# Shaping a minibinder for an LppA-like lipoprotein

The target is an LppA-like lipoprotein from Thermomonosporaceae, possibly a single domain of it: MKVTRICALVLALGSGCAHGMTLPEAADRLESDSRGVLAEGARRLGAPGARPRIVFNDRHPCGGGRSRRLLRGTVPLRHGPDPRVDLDNATDVTIGLARARGYRLERPPAITRKFRTFTMAREGSIVRMVVQLHGGHHSSMRIDASTVCLPGA

The starting binder has 70 residues: MDNFYIYDVRDFDFFQLIFFKYRDDDDDPYFLEVDKETGEISLNADDDDELSDEEKEEIIELAKEYLAEQ

In silico complex, binder last:
């Protein structure tokens, strides 16, 4: 059984490469993951005919020749008579979608009667997704994704 | 009088969420979003419908006081 040793070696090499990641590489990751979660969110949780909408996808300077990528996307969600039930389901589904893409929940969700928010981050925290789930008449998912500050413009 | 207190704050790269609870109640909190670039404070439509003008003014003022102390 040799799979364990190969996986360990691959992880070590991956960690070394992560220190040299450029902004274009991280931005590609951010965009692919964010669009994926929004698209699957629309399919599993969306209001009838719901489609993801990218509100912005911008580069912000950080100084010192470094920049970061910021993306916001939204999906209208279906809702029933009880926002708590809708939001509990949407939270579980959305965390699962992000986890399938290598993200981890950073801390327990913040919870109100009609709202959930939480942060999902990839290994090394190079990309974070802040998820907002709104219940009630204006049910929606919003994702604000960002990279850390990185070289490579 | 002070009807609310700040229950929790979630600080993100581009905005903050500030959560408020009634002092004399165990209700779920309300929240405001603060844009870090513009300083704009916003309340979602459903919470806007539930709170009185006086209550909205109070939580906005509490948020401003909190922000001034950062």
């Amino acid at each position: 059984m040799k799979v364990t040793r190969i996986c360990a070696l691959v992880l070590a090499l991956g960690s070394g490469c992560a220190h040299g990641m450029t902004l274009p590489e991280a931005a590609d990751r951010l965009e692919s993951d964010s669009r994926g979660v929004l698209a699957e969110g629309a399919r599993r949780l969306g209001a009838p005919g719901a489609r993801p909408r990218i509100v912005f996808n911008d580069r912000h300077p950080c100084g010192g020749g470094r920049s970061r990528r910021l993306l916001r996307g939204t999906v209208p969600l279906r809702h029933g008579p009880d926002p708590r039930v809708d939001l509990d389901n949407a939270t579980d589904v959305t965390i699962g979608l992000a986890r399938a893409r290598g993200y981890r929940l950073e801390r327990p969700p913040a919870i109100t009667r009609k709202f959930r928010t939480f942060t999902m981050a990839r290994e090394g925290s190079i990309v974070r997704m802040v998820v907002q789930l709104h219940g009630g008449h204006h049910s929606s998912m919003r994702i604000d994704a960002s990279t850390v500050c990185l070289p490579g413009a | 009088m002070d009807n609310f207190y700040i229950y929790d704050v979630r600080d993100f790269d581009f905005f903050q969420l500030i959560f408020f609870k009634y002092r004399d109640d165990d209700d779920d909190p309300y929240f405001l979003e603060v844009d870090k670039e513009t300083g704009e404070i916003s309340l979602n439509a459903d919470d806007d419908d539930e709170l009185s003008d006086e209550e909205k003014e109070e939580i906005i003022e509490l948020a401003k006081e909190y922000l001034a102390e950062q």

The site spans a sheet on the target, including Arg68, Leu70, Phe115 and Val130, and a loop carrying Thr112, Arg113 and Lys114. All structures and binding effects here are predictions and may be mistaken. Every substitution is in the binder, and each mutant is compared with the reference, the best design so far.

## The strands facing the target's sheet

What happens with Phe12 to Met, Phe15 to Tyr and Glu33 to Trp?

Result: Predicted affinity decreases sharply, and no reliable pose emerges. In the reference, both phenylalanines rest on target Val130, while Glu33 bonds with target Gln132 and Arg142. Tryptophan cannot replace that charge, though any of the substitutions could be responsible.

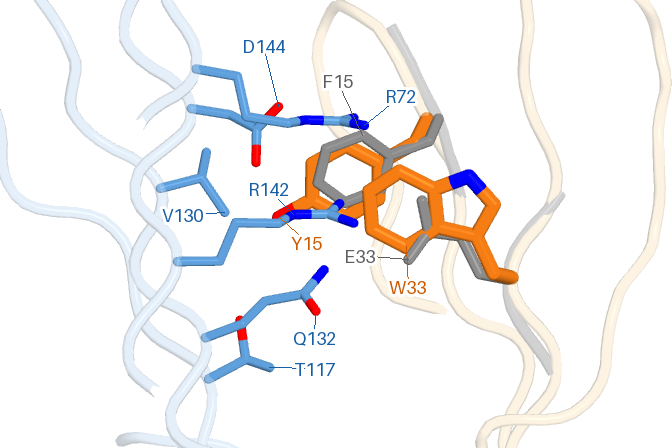
Glu33 to Trp and Phe15 to Tyr, laid onto the earlier pose near target Val130, Gln132 and Arg142, with old side chains gray, new ones orange and target residues blue. Each close-up shows one of several predicted models, with close polar atoms joined by dashes; the text goes by what most predictions agree on, which may be fewer bonds.

What about Phe31 to Pro, in the third strand?

Result: This is predicted to improve binding, and it becomes the reference. Proline still touches target Phe115, and binder Asp46 gains hydrogen bonds to the backbone of target His137 and His138. The smaller ring may let the binder settle differently.

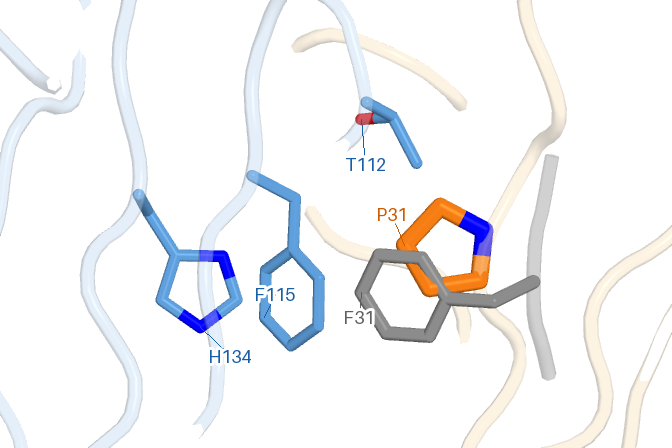
Phe31 to Pro beside target Thr112, Phe115 and His134.

## The binder's loops

How does Phe14 to Leu fare?

Result: Predicted affinity is about unchanged, so the reference stays. Leucine keeps the contact with target Leu70 but loses His60 and Arg68, suggesting that an aromatic ring is dispensable here.

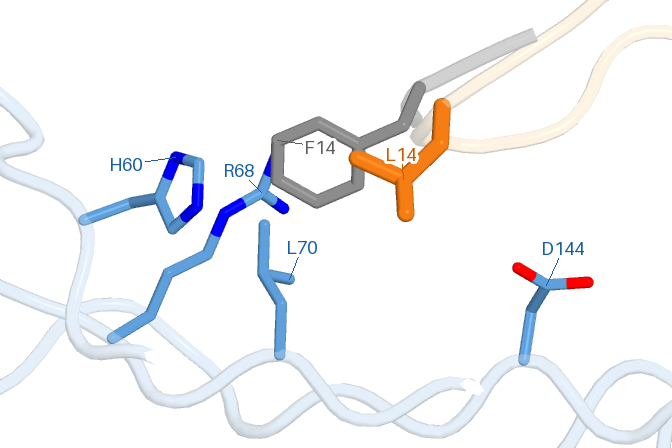
Phe14 to Leu near target His60, Arg68 and Leu70.

What follows from Phe12 to Tyr, Asp28 to Glu and Glu57 to Ala?

Result: The mutant is predicted to impair binding. Tyr12 still meets target Val130, and position 57, in the second helix, has no steady contact either way. The longer Glu28 keeps a salt bridge to target Arg113 but loses the packing and backbone hydrogen bond, a possible cost.

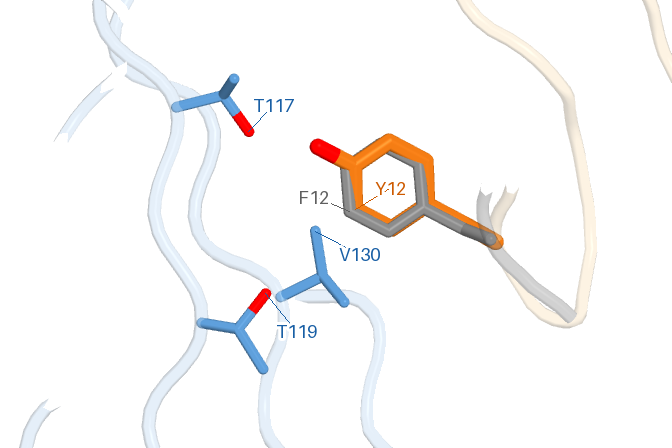
Phe12 to Tyr near target Thr117, Thr119 and Val130.

And Phe14 to Thr with Asp28 to Thr and Pro29 to Tyr?

Result: Predicted affinity decreases. Thr14 reaches only target Leu70, and Tyr29 keeps proline's contact with target Thr112. Uncharged Thr28 merely grazes target Arg113, so the lost salt bridge may contribute.

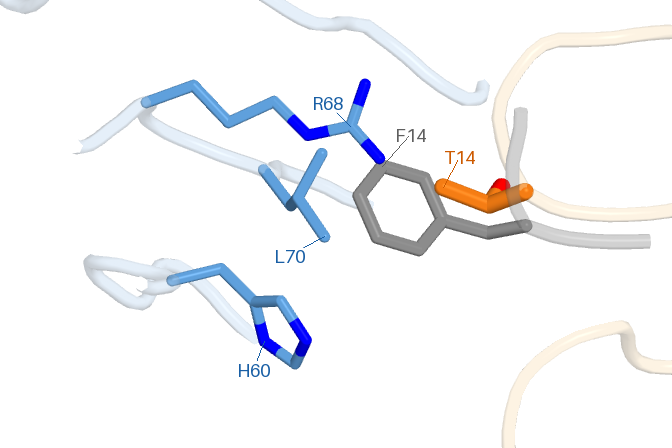
Phe14 to Thr beside target His60, Arg68 and Leu70.

What do Phe14 to Glu, Phe19 to Ile and Pro29 to Asp do?

Result: Together they are predicted to impair binding. Glu14 gains a salt bridge to target Arg68 and Asp29 hydrogen-bonds to the target's loop, but Ile19 loses target Thr112 while keeping Phe115. The new polar bonds may not repay the cost of shedding water.

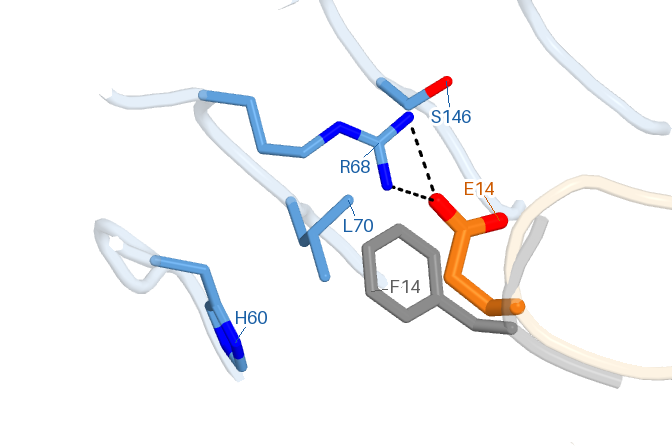
Phe14 to Glu among target His60, Arg68, Leu70 and Ser146.

How about Phe14 to Asp, Pro31 to Phe and Lys64 to Glu?

Result: Predicted affinity decreases steeply, with no dependable pose. The mutant undoes the helpful proline and puts a charge where Phe14 covered target Leu70. Lys64, in the second helix, had no steady contact to lose.

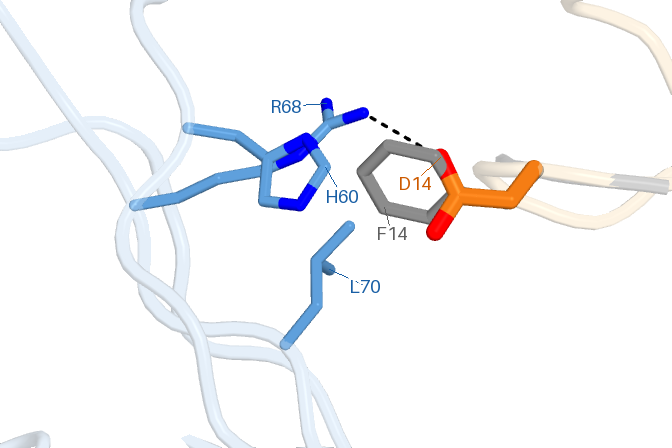
Phe14 to Asp near target His60, Arg68 and Leu70.

What comes of Phe14 to Lys, Leu17 to Gln and Asp28 to Asn?

Result: This combination is predicted to impair binding. Lys14 lies against target Phe56, His60 and Leu70. Gln17 hydrogen-bonds to target Thr117 but leaves Phe115, and Asn28 keeps only the backbone bond to target Arg113. Lost nonpolar packing and lost charge are both plausible causes.

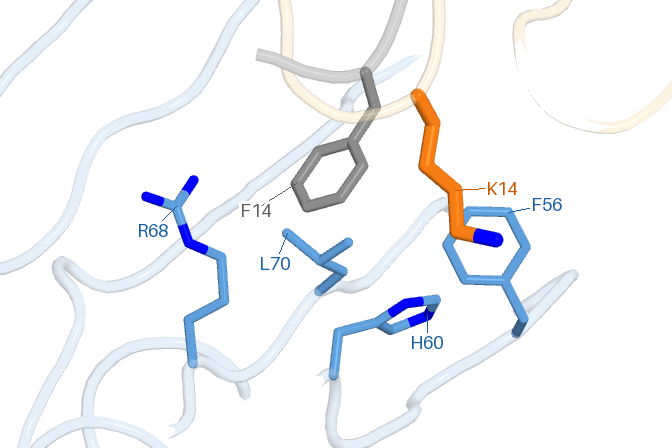
Phe14 to Lys among target Phe56, His60, Arg68 and Leu70.

## Around target Phe115 and Arg68

What does Phe19 to Ser do in the second strand?

Result: Predicted affinity decreases. Phenylalanine covers target Thr112 and Phe115, whereas serine makes no lasting contact. This patch seems to need nonpolar bulk.

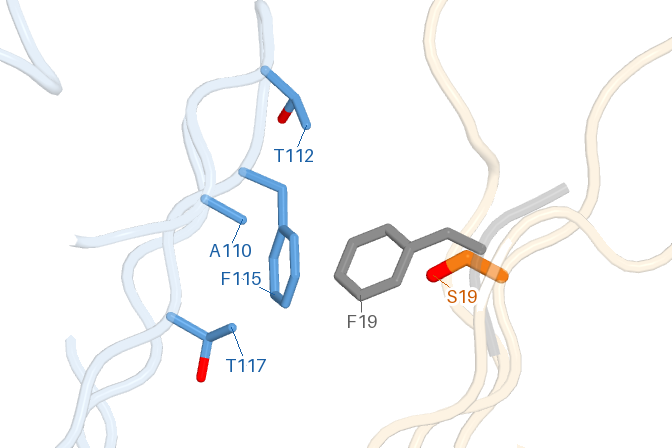
Phe19 to Ser facing target Ala110, Thr112 and Phe115.

What about Asp13 to Asn, in the loop before that strand?

Result: The substitution is predicted to impair binding. Aspartate forms a salt bridge with target Arg68, which the similarly sized but neutral asparagine only brushes. That points to the charge as the useful feature.

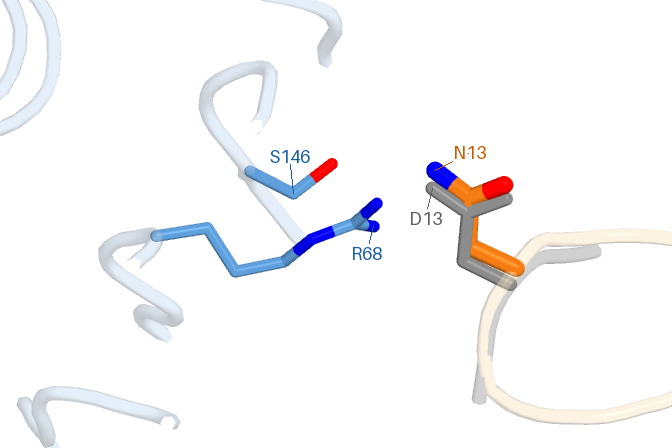
Asp13 to Asn beside target Arg68 and Ser146.

How do Phe14 to Arg, Leu17 to Arg and Pro31 to Ser fare?

Result: A large decrease in affinity is predicted. Arg14 retains only target Leu70, and Ser31 loses target Phe115. Arg17 hydrogen-bonds to target Gln132 but sits near Arg142, where like charges probably repel.

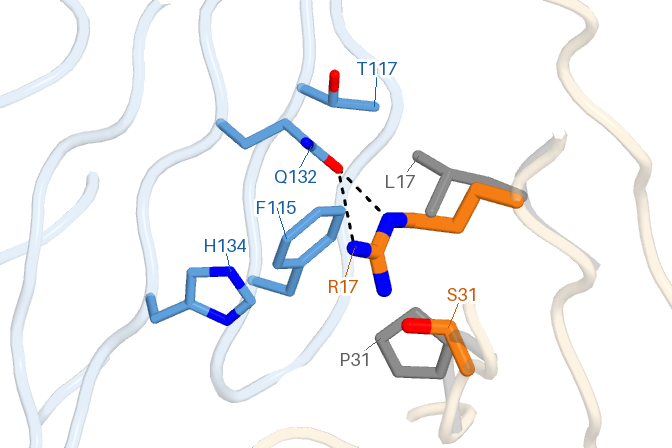
Leu17 to Arg and Pro31 to Ser around target Phe115, Thr117 and Gln132.

What happens with Arg10 to Trp, Asp28 to Gln and Ala45 to Leu?

Result: Predicted affinity decreases. In the first strand, Trp10 extends the packing from target Ala110 to Arg107 and Thr117. However, Gln28 loses its salt bridge and hydrogen bond to target Arg113, and Leu45 leaves target His138, which may outweigh the gain.

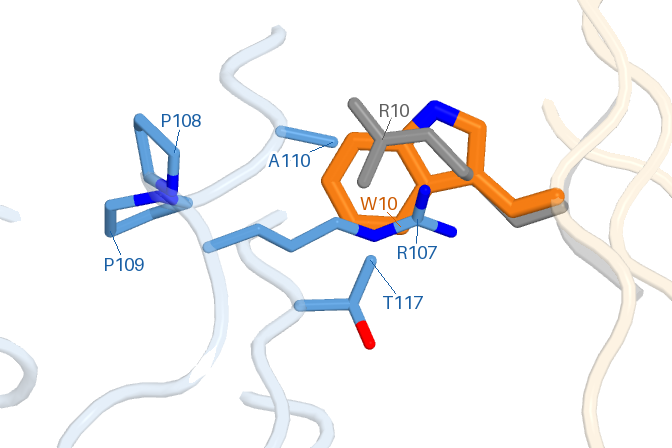
Arg10 to Trp near target Arg107, Ala110 and Thr117.

## The first helix and nearby loops

What do Phe12 to Tyr, Pro29 to Ala and Asp47 to Ser do together?

Result: They are predicted to improve binding, and all are carried forward. Tyr12 and Ala29 preserve contacts with target Val130 and Thr112, while Ser47 gives up a salt bridge to target Lys114. Binder Asn44 and Asp49 gain hydrogen bonds to target His134 and His138. Tyr12 also appeared in a losing mutant, so its own effect is unclear.

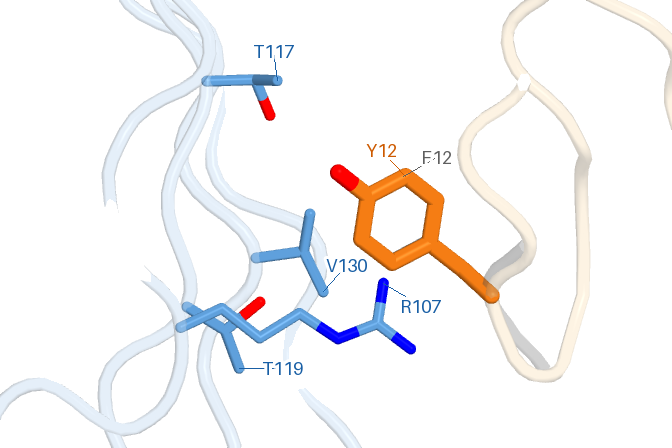
Phe12 to Tyr near target Arg107, Thr117 and Val130.

And Ala29 to Leu, Asn44 to Gly and Glu50 to Tyr?

Result: Predicted affinity increases, making this the reference. Leu29 stays on target Thr112, and Gly44 releases target His134. Tyr50 replaces salt bridges to target Arg113 and Lys114 with packing, plausibly along their hydrocarbon stems. Binder Arg10 and Tyr30 also gain hydrogen bonds, to target Thr117 and Arg113 respectively.

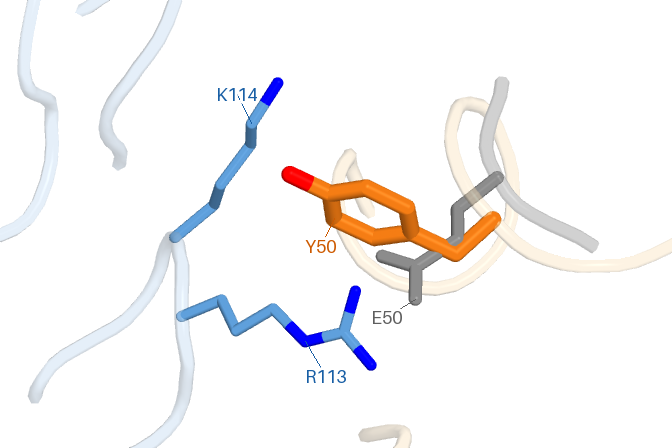
Glu50 to Tyr beside target Arg113 and Lys114, with the old binder laid onto the new pose.

What about Asp13 to Ile, Leu17 to Trp and Asp49 to Glu?

Result: The mutant is predicted to impair binding severely. Ile13 touches target Arg68 but forfeits the salt bridge and a hydrogen bond to Ser146. Trp17 trades target Thr117 for Gln132 and His134, while Glu49 still pairs with target Lys114. Losing Asp13's charge likely contributes, as it seemed to with asparagine.

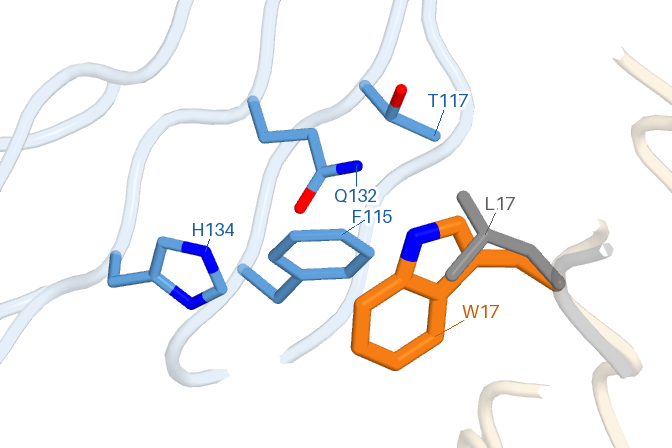
Leu17 to Trp among target Phe115, Thr117, Gln132 and His134.

How does Tyr50 to Asp fare?

Result: Predicted affinity decreases greatly. Aspartate forms salt bridges with target Arg113 and Lys114, yet the ring's packing disappears, along with hydrogen bonds from binder Arg10 and Tyr30. Covering these side chains appears more valuable here than matching their charge.

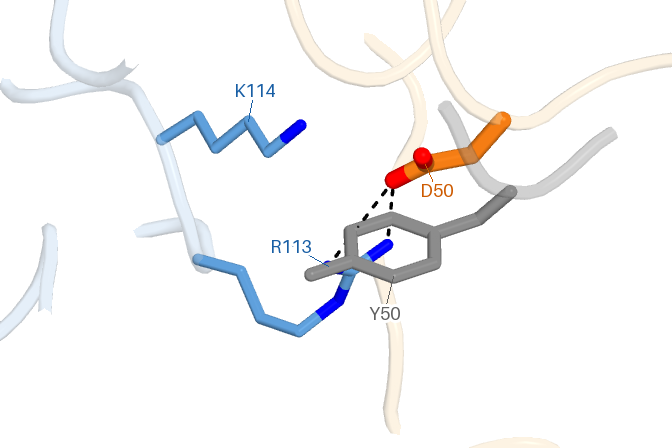
Tyr50 to Asp beside target Arg113 and Lys114.

## The second strand

What follows from Phe14 to Leu, Phe15 to Pro and Leu17 to Trp?

Result: These are predicted to impair binding greatly, leaving no credible pose. Leu14 was tolerated in an earlier reference. Proline removes the ring that lay on target Val130 and Asp144 and may distort the strand, but its effect is not isolated.

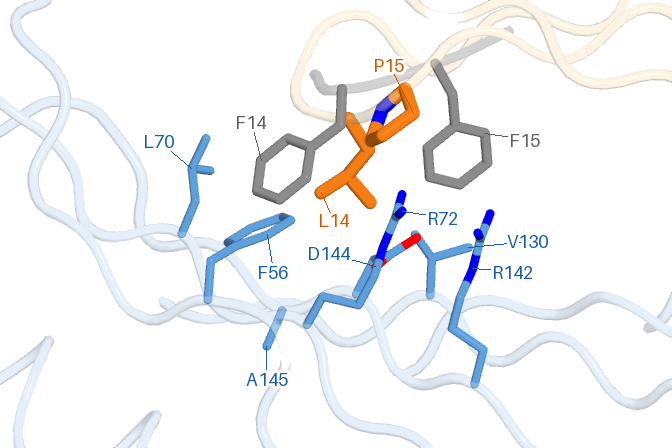
Phe14 to Leu and Phe15 to Pro near target Phe56, Leu70, Val130 and Asp144.

What does Leu17 to Trp do alone?

Result: Predicted affinity decreases. Tryptophan keeps target Phe115 and reaches Gln132 and His134 but loses Thr117, and binder Arg10 and Tyr30 lose hydrogen bonds. Its bulk may displace the neighbouring interface. The decrease is milder than in either triple mutant containing it, implicating their other substitutions too.

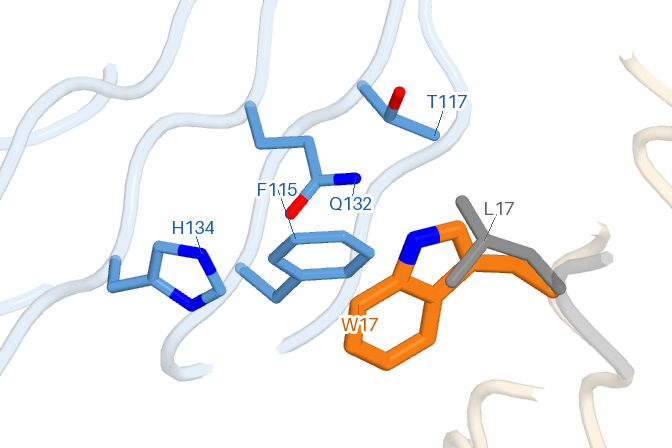
Leu17 to Trp near target Phe115, Thr117, Gln132 and His134.

## The whole interface

The best design carries Tyr12, Leu29, Pro31, Gly44, Ser47 and Tyr50: MDNFYIYDVRDYDFFQLIFFKYRDDDDDLYPLEVDKETGEISLGADSDDYLSDEEKEEIIELAKEYLAEQ

It is predicted to bind far better than the start, with a confidently modelled interface.

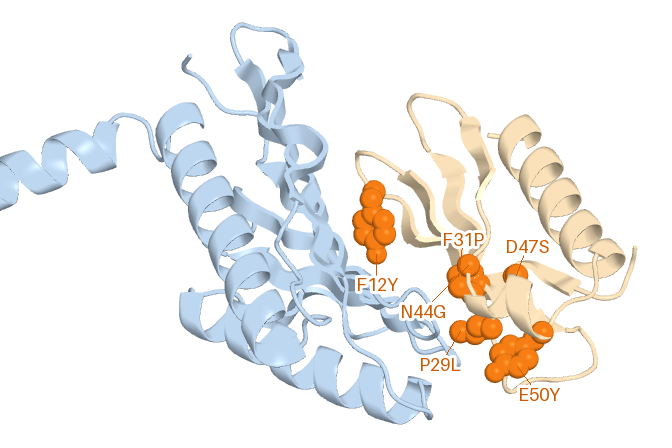
The final complex, with the target pale blue, the binder pale orange and side chains that differ from the start as orange spheres.

The predictions favor nonpolar cover for target Phe115 and its neighbours: moderately sized Leu17, bulky Phe19 and compact Pro31. They favor tyrosine at binder position 50, against target Arg113 and Lys114, and a negative charge at 13, facing target Arg68. Position 14, on target Leu70, accepts phenylalanine or leucine.

With evidence only from combined substitutions, they also favor keeping Asp28 for target Arg113, Phe15 for target Val130, and Glu33 for target Gln132 and Arg142.

The predictions argue against serine at 19, tryptophan at 17, asparagine at 13 and aspartate at 50, and less directly against polar or charged residues at 14 and 17. Although this site is rich in positive charge, a new salt bridge appears to be a poor trade for established packing.